# A two-helix minibinder on dihydroorotate dehydrogenase: side chains at the interface

The target is dihydroorotate dehydrogenase, of which the chain shown may be a single domain. The binder is a 74-residue minibinder.

Target sequence: MSKLSLIYVTVANLDEAKKIAKFLVTEKKVACANILPGATSIYHWEGKLEETTECVLIAKTKTSLVDDVITVVKKLHSYSCPCIVSLSIDNGNPDFLAWIEKETIKN

Starting binder sequence: GPPRSSTRRERRLQREIDRVVAADRARLRAIVAAMMQIDAGTEEGAAEDERLRREYFRVMDRMDEKTRRVEAAQ

A model of the two together, with the target as the first chain:
Amino acid sequence: MSKLSLIYVTVANLDEAKKIAKFLVTEKKVACANILPGATSIYHWEGKLEETTECVLIAKTKTSLVDDVITVVKKLHSYSCPCIVSLSIDNGNPDFLAWIEKETIKN
Amino acid sequence: GPPRSSTRRERRLQREIDRVVAADRARLRAIVAAMMQIDAGTEEGAAEDERLRREYFRVMDRMDEKTRRVEAAQ
Repeated sequence: MSKLSLIYVTVANLDEAKKIAKFLVTEKKVACANILPGATSIYHWEGKLEETTECVLIAKTKTSLVDDVITVVKKLHSYSCPCIVSLSIDNGNPDFLAWIEKETIKN
Repeated sequence: GPPRSSTRRERRLQREIDRVVAADRARLRAIVAAMMQIDAGTEEGAAEDERLRREYFRVMDRMDEKTRRVEAAQ
């Protein structure tokens, strides 16, 4: 069983999130993706406290594909410094974990 | 999530969609491959990157429209 990862991305809007997710899934770089609209993002920018609305994109894939996914998402993302991070999947429903491996490209 | 078994009709529909968008999918792969080769640290590279990213989104819109047409014809 390959090691597996979640990839967490914040995206400016739903249309962009869908396009990124569809490419990743269609090319089998990730097995699936969830898009959660309506995230409130709070951060400092140019000395001001900002509050904006974004989407969260969560993808599931093999850890060996994470670097490729990060690189592709950076190119497709409208932000110059997008939030793209990975988290290890340490355990889960074994049938679902096996499905992630089945639905992603080999190396 | 885990899919249910598809029907014969659903598989036929998906094959038609795949056929209709095959060239668009190939173009998307080519766009991303080209973007991977660009040094976005230069003014010229950053401009080309942005042009390709806009083309990528246009191709995705075209694929979505073609998919909707095939689905509506069923």

Every structure described here is computed, and every statement about binding is a prediction resting on a score for the modelled interface, not a measurement.

## The site

The binder lays two helices across a mostly helical target surface. At its center is a nonpolar patch formed by target Phe23, Val72 and Leu76. Around it stand target lysines (Lys19, Lys22, Lys74, Lys75) and a few acids (Asp15, Glu16, Glu27).

In the starting design, binder helix 1 brings Leu28 and Val32 to Phe23, while Arg29 pairs with Glu27 and Met35 lies against Lys75. Helix 2 brings Tyr56 to Phe23 and Leu76, Arg53 to Leu76, and Phe57 to Glu16 and Lys19. Its acids Asp49, Asp61 and Asp64 form salt bridges with Lys75, Lys19 and Lys22. This design is the first template; each mutant is compared with the template current at that point.

## Helix 1 and the binder's loops

The first mutant carries M35W, late in binder helix 1. No change in binding is predicted, and the template stands. Met35 packs on target Lys75 and hydrogen-bonds to it through its backbone. Trp35 keeps the packing and adds Phe23, but the binder shifts: Val32 loses Val72 and Leu28 loses Phe23, while Tyr56 gains a hydrogen bond to Glu27. The new contacts plausibly offset the lost ones.

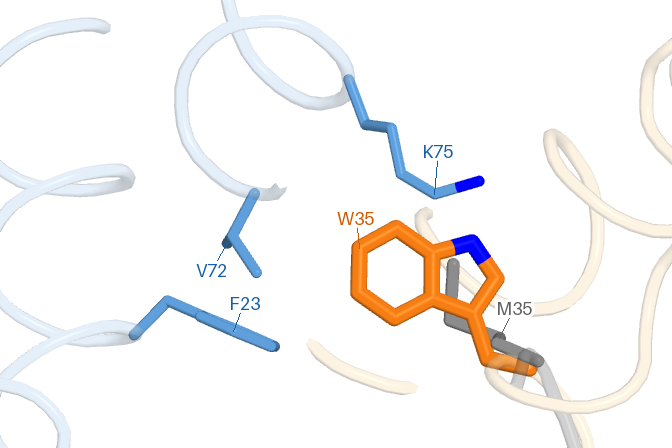
M35W, with the old side chain in gray, the new one in orange and target residues Phe23, Val72 and Lys75 in blue. Each close-up shows one of several predicted models, with close polar atoms joined by dashes; the text goes by what most predictions agree on, which may be fewer bonds.

The next mutation, A40L, lies in the loop between the helices. It is predicted to diminish binding, so Ala40 stays. Ala40 only grazes target Lys75, and the model gives Leu40 no dependable position. The contacts therefore do not explain the loss.

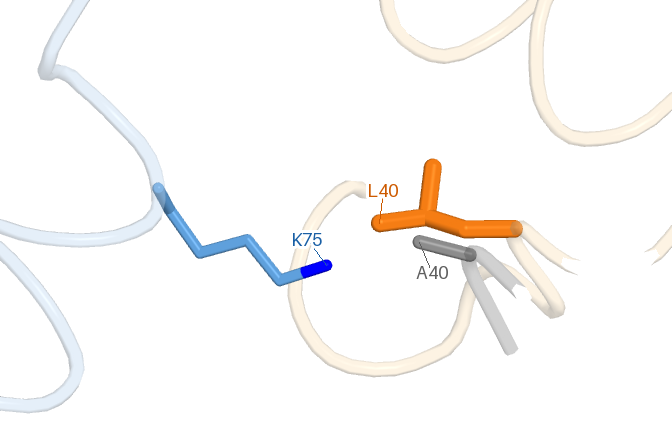
A40L in the inter-helix loop, with target Lys75.

L28R replaces a nonpolar residue of helix 1 with a charged one. The mutant is disfavored by the calculation, and the template is kept. Leu28 packs on target Phe23; Arg28 cannot be placed reliably. A likely reason is that a positive charge is a poor substitute for a nonpolar side chain against an aromatic ring.

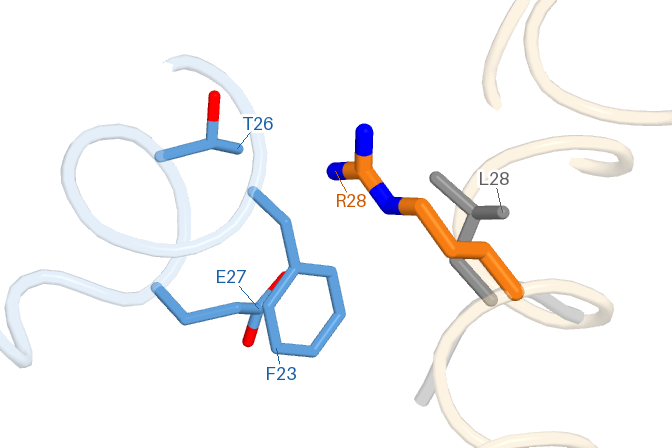
L28R on helix 1, with target Phe23, Thr26 and Glu27.

P3I changes the loop at the binder's N-terminus. Predicted affinity is essentially unaltered, and Pro3 remains. Pro3 makes only slight contact with target Trp99, whereas Ile3 packs on both Trp99 and Phe96. The added nonpolar contact apparently counts for little at this edge.

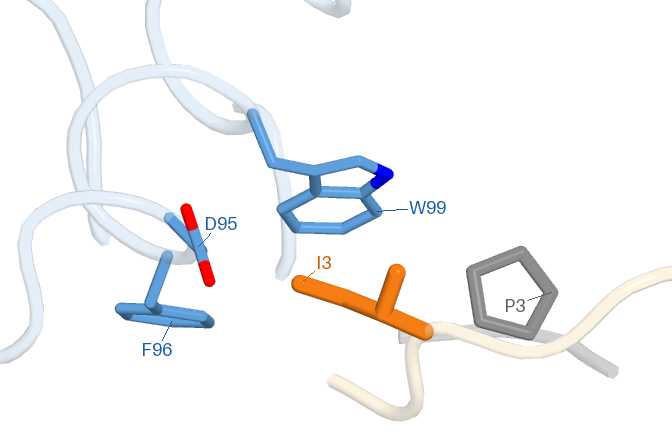
P3I in the N-terminal loop, with target Asp95, Phe96 and Trp99.

## Helix 2 and the Lys75 contact

A double mutant combines R53I and Y56L, both on helix 2. It brings a predicted loss, and neither mutation is kept. Arg53 packs on target Leu76; Tyr56 packs on Phe23 and Leu76, and its side chain hydrogen-bonds to the backbone of Lys19. Neither replacement has a trustworthy position. Leucine cannot supply Tyr56's ring or its hydrogen bond, which may contribute, but the two mutations are not separated.

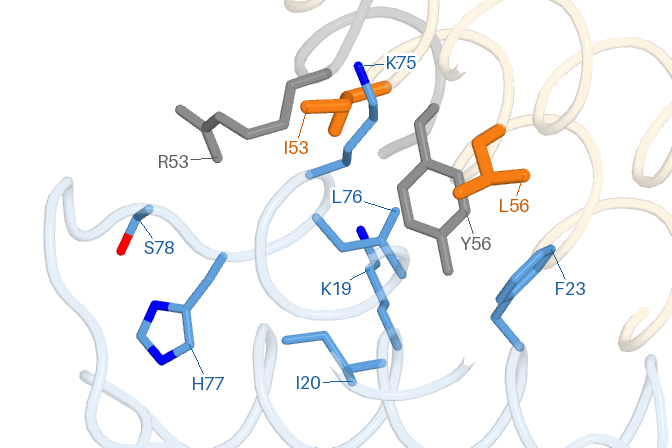
R53I and Y56L on helix 2, with target Lys19, Ile20, Phe23, Lys75, Leu76, His77 and Ser78.

M35Q returns to the helix 1 residue beside Lys75. This mutant is expected to reduce affinity, and Met35 stays in the template. Met35 packs on target Lys75, but the position of Gln35 is unresolved. Exchanging a nonpolar side chain for a polar one may weaken that packing.

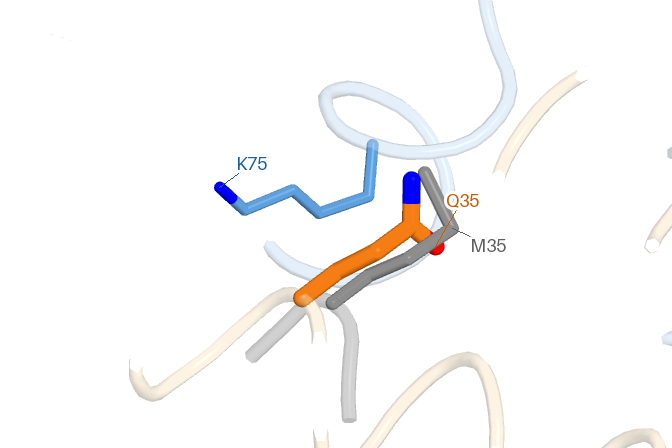
M35Q on helix 1, with target Lys75.

M35Y places an aromatic residue at the same position. The calculation again disfavors the change, leaving the template as it was. Tyr35 has no well-defined placement against Lys75. Since Trp35 was predicted to match methionine, aromaticity alone cannot account for this loss, and the contacts do not settle it.

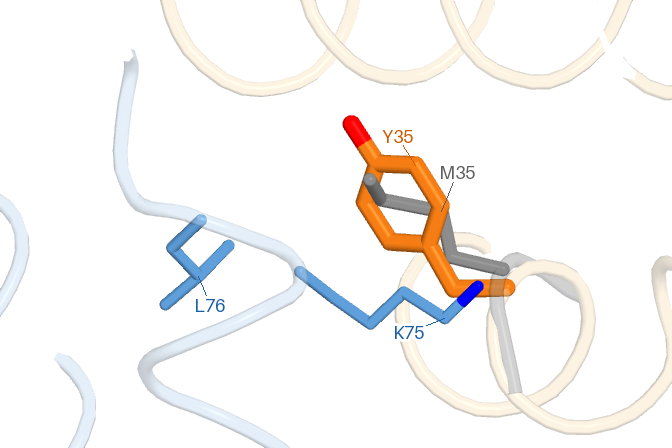
M35Y on helix 1, with target Lys75 and Leu76.

M60D sets an acid on helix 2, facing target lysines. Binding is predicted to stay level, and Met60 is retained. Met60 packs on target Lys19 and Lys22. Asp60 forms salt bridges with both, but packs only on Lys19. The gain in charge pairing may be balanced by the loss of nonpolar contact.

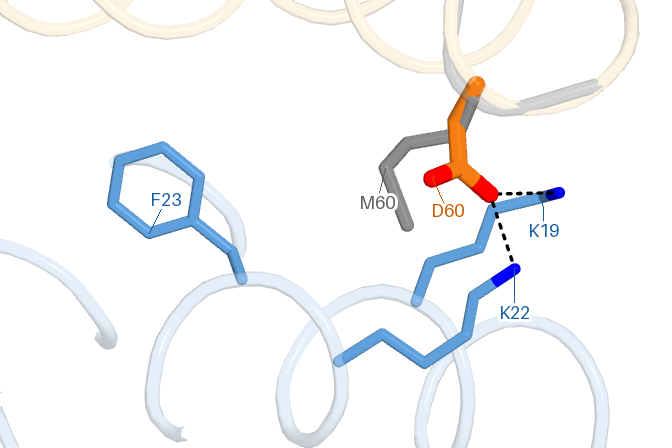
M60D on helix 2, with target Lys19, Lys22 and Phe23.

R53L and F57W are combined in another helix 2 mutant. Together they are predicted to diminish binding, and neither enters the template. Arg53 packs on target Leu76, and Phe57 on Glu16 and Lys19. The model settles neither new side chain, so the loss cannot be assigned to one mutation or read from the contacts.

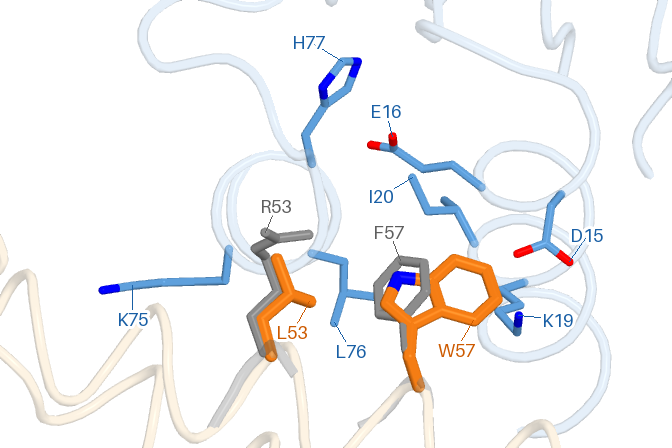
R53L and F57W on helix 2, with target Asp15, Glu16, Lys19, Ile20, Lys75, Leu76 and His77.

Y56W changes one aromatic residue for another in the middle of helix 2. It is predicted to boost binding by a large margin, and the template now carries Trp56. Tyr56's hydrogen bond to the backbone of target Lys19 disappears, but Trp56 packs on Lys19 as well as Phe23 and Leu76. Met36 also gains Val72, while Met60 loses Lys22. The larger aromatic surface probably outweighs the lost hydrogen bond.

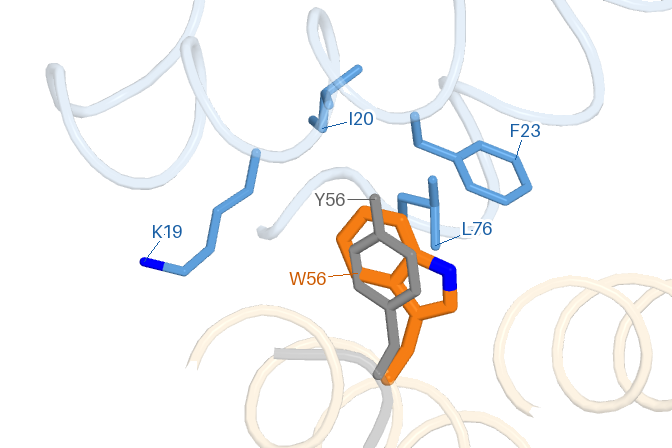
Y56W on helix 2, with target Lys19, Ile20, Phe23 and Leu76.

## The inter-helix loop and the Thr26–Glu27 edge

A40P revisits the loop between the helices, now with Trp56 present. The mutant is predicted to bind about as well as the template, which is unchanged. Pro40, like Ala40, only brushes target Lys75, consistent with the flat result.

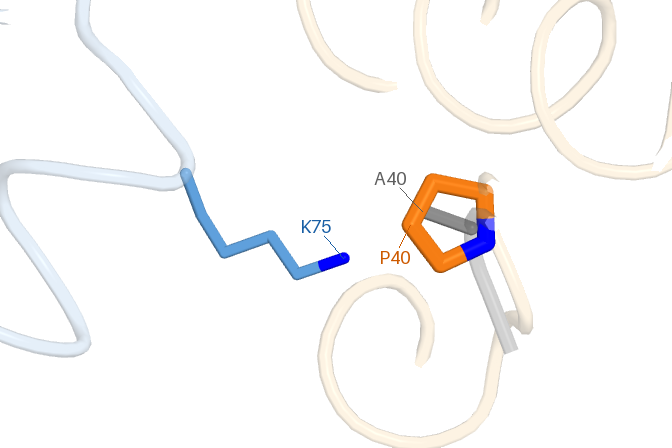
A40P in the inter-helix loop, with target Lys75.

R29H on helix 1 is paired with W56E on helix 2. A large predicted loss follows, and both residues revert. Arg29 packs on target Glu27 and forms a salt bridge with it; Trp56 covers Lys19, Phe23 and Leu76. Neither replacement is confidently placed. Glu56 gives up the aromatic surface and puts a charge near nonpolar residues, a plausible cause, though R29H may share in the loss.

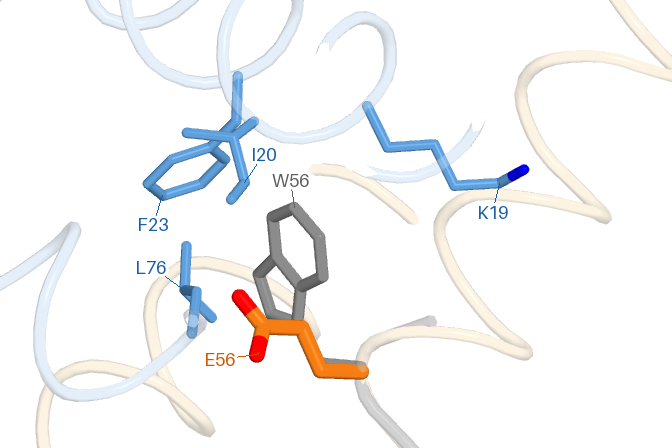
W56E on helix 2, with target Lys19, Ile20, Phe23 and Leu76.

R25N shortens a side chain near the start of helix 1 and removes its charge. No real difference in affinity is predicted, and Arg25 stays. In the current template, Arg25 packs on target Thr26, hydrogen-bonds to its backbone and forms a salt bridge with Glu27. Asn25 merely touches Thr26. These contacts seem to contribute little to the predicted binding.

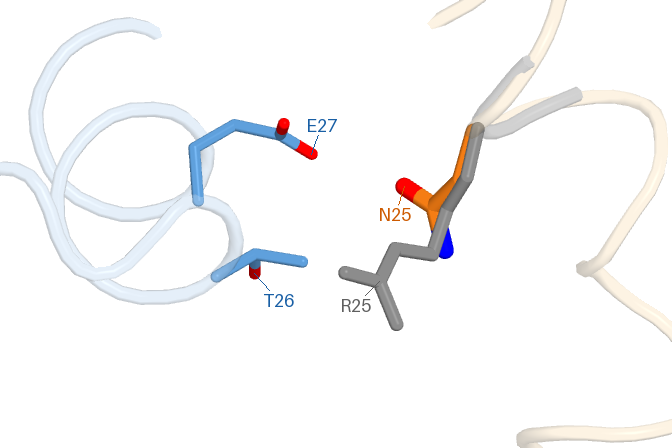
R25N on helix 1, with target Thr26 and Glu27.

## Leu76, Val72 and the outer turn of helix 1

R53L and F57L together put two leucines on helix 2. The calculation strongly disfavors the pair, and the template keeps Arg53 and Phe57. Arg53 now packs on target Leu76 and Ser78, Phe57 on Glu16 and Lys19. Neither leucine has a reliable position. Losing the aromatic ring at 57 and the long charged side chain at 53 could both matter; their shares are unknown.

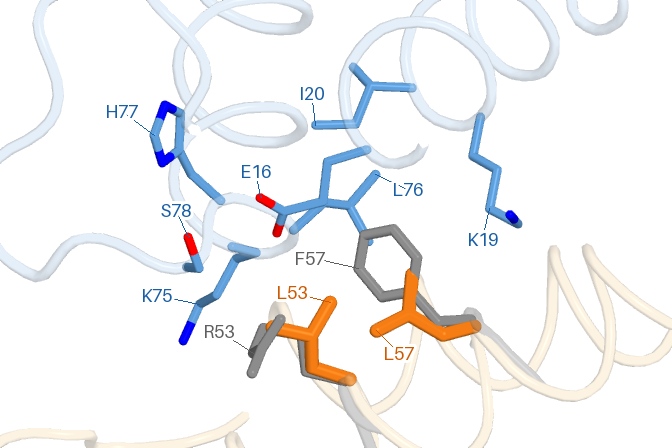
R53L and F57L on helix 2, with target Glu16, Lys19, Ile20, Lys75, Leu76, His77 and Ser78.

V32I on helix 1 is joined by R53Y on helix 2. The double mutant is expected to reduce affinity and is not carried forward. Ile32 keeps target Phe23 but exchanges Val72 for Leu76. Tyr53 holds Leu76 and loses Ser78, and Met36 also leaves Val72. Reduced contact with Val72 may contribute, though the mutations remain unseparated.

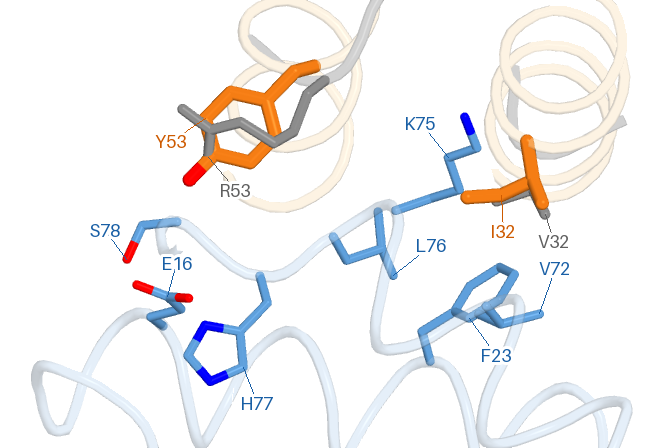
V32I and R53Y, with target Glu16, Phe23, Val72, Lys75, Leu76, His77 and Ser78.

R25G removes the whole side chain at position 25. Predicted binding holds steady, and the template is not altered. Gly25 has no lasting contact with the target, so Arg25's interactions with Thr26 and Glu27 again appear dispensable in the calculation.

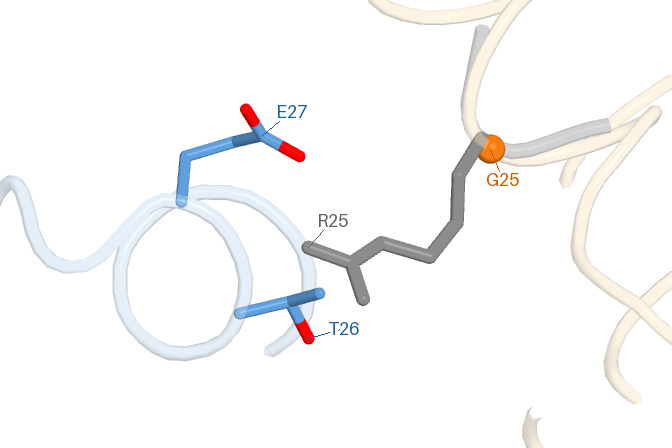
R25G on helix 1, with target Thr26 and Glu27.

## The Lys75 end, Phe23 and Trp99

A40L returns in a mutant that also carries D49N, at the start of helix 2. The pair gives a predicted gain, and both mutations join the template. Leu40 now packs on target Lys74 and Lys75. Asn49 replaces Asp49's salt bridge to Lys75 with a side-chain hydrogen bond to that residue's backbone. Met35 also reaches Leu76, and the backbone of Ile38 hydrogen-bonds to Lys75. Added nonpolar contact may help, but A40L alone was disfavored in the earlier template with Tyr56, and D49N is never tested alone. The gain belongs to the pair in this context.

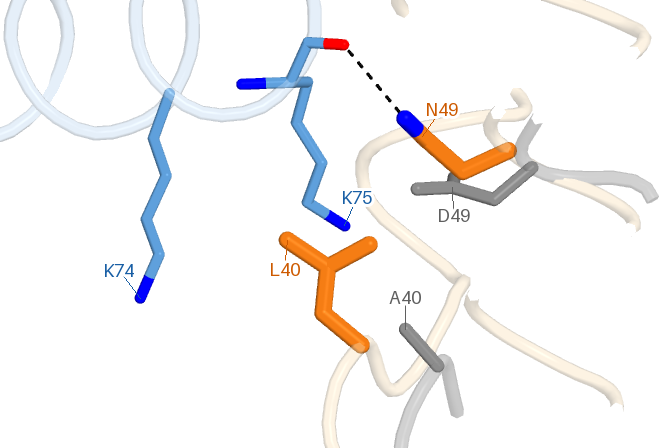
A40L and D49N, with target Lys74 and Lys75.

V32K puts a positive charge in the middle of helix 1. It is predicted to diminish binding severely, and Val32 remains. Lys32 keeps target Phe23 and forms a salt bridge with Glu27, but loses Val72. Nearby, Leu28 loses Phe23, Arg25 loses Thr26, and Arg29 no longer packs on Glu27. The charge probably suits this nonpolar patch poorly, and one new salt bridge does not compensate.

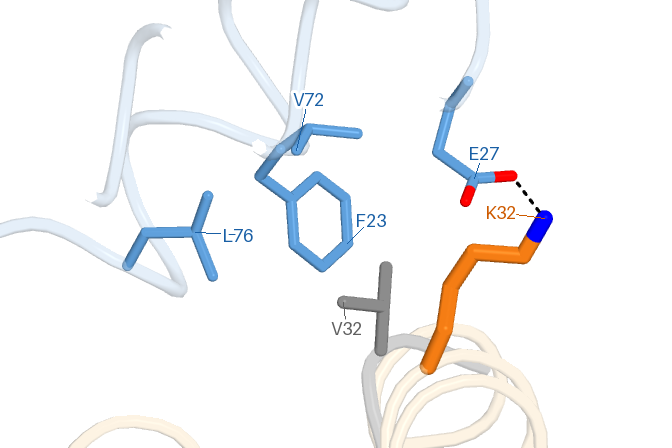
V32K on helix 1, with target Phe23, Glu27, Val72 and Leu76.

P3A trims the N-terminal loop. The prediction shows no meaningful change, and Pro3 stays. Pro3 packs on target Trp99 in this template, while Ala3 makes no stable contact. As with P3I, predicted binding appears insensitive to the size of this side chain.

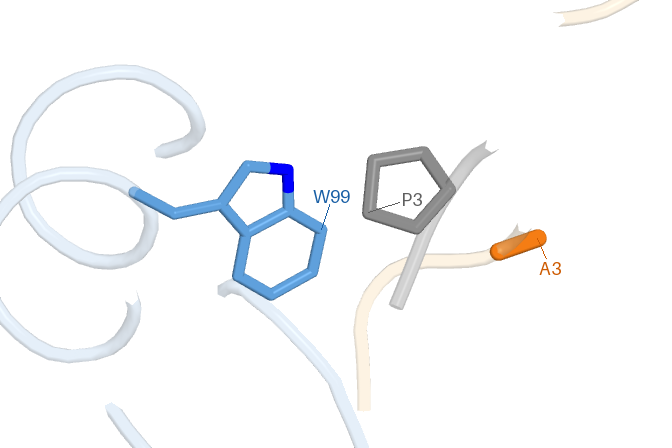
P3A in the N-terminal loop, with target Trp99.

The best design overall is the template carrying Y56W, A40L and D49N, with a large predicted gain over the starting design.

Final binder sequence: GPPRSSTRRERRLQREIDRVVAADRARLRAIVAAMMQIDLGTEEGAAENERLRREWFRVMDRMDEKTRRVEAAQ

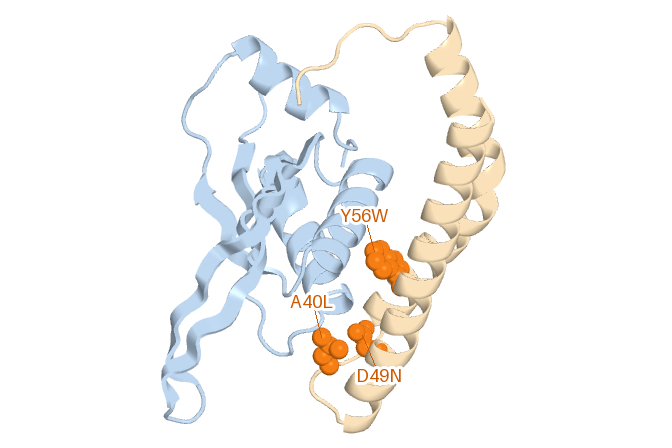
The whole final complex, with the target in pale blue, the binder in pale orange and the side chains that differ from the start as orange spheres.

## What this target wants from a binder

The predictions favor a nonpolar center flanked by polar and charged contacts. Position 56 gives the clearest lesson: tryptophan is strongly preferred to tyrosine over target Lys19, Phe23 and Leu76. Leucine and glutamate there appear only in losing double mutants. Positions 28 and 32 favor leucine and valine near Phe23; a positive charge at either is disfavored, severely so at 32. The case against isoleucine at 32 is weaker, because it was tested only alongside R53Y.

Beside Lys75, position 35 favors methionine, with tryptophan predicted to be equivalent and glutamine or tyrosine worse. Leucine at 40 is favored together with asparagine at 49 when Trp56 is present, but not alone in the earlier template. Retaining Arg53 and Phe57 is sensible, since every mutant that changes them loses predicted binding, although neither was varied alone. Arg29 is similarly unresolved, despite its modelled salt bridge with Glu27.

Position 60 tolerates methionine or aspartate, the latter pairing with Lys19 and Lys22. Positions 3 and 25 tolerate every change tried and offer room for other design needs. Above all, the predictions advise against placing charge over the Phe23, Val72 and Leu76 patch, and against assuming that a new salt bridge will repay lost nonpolar contact.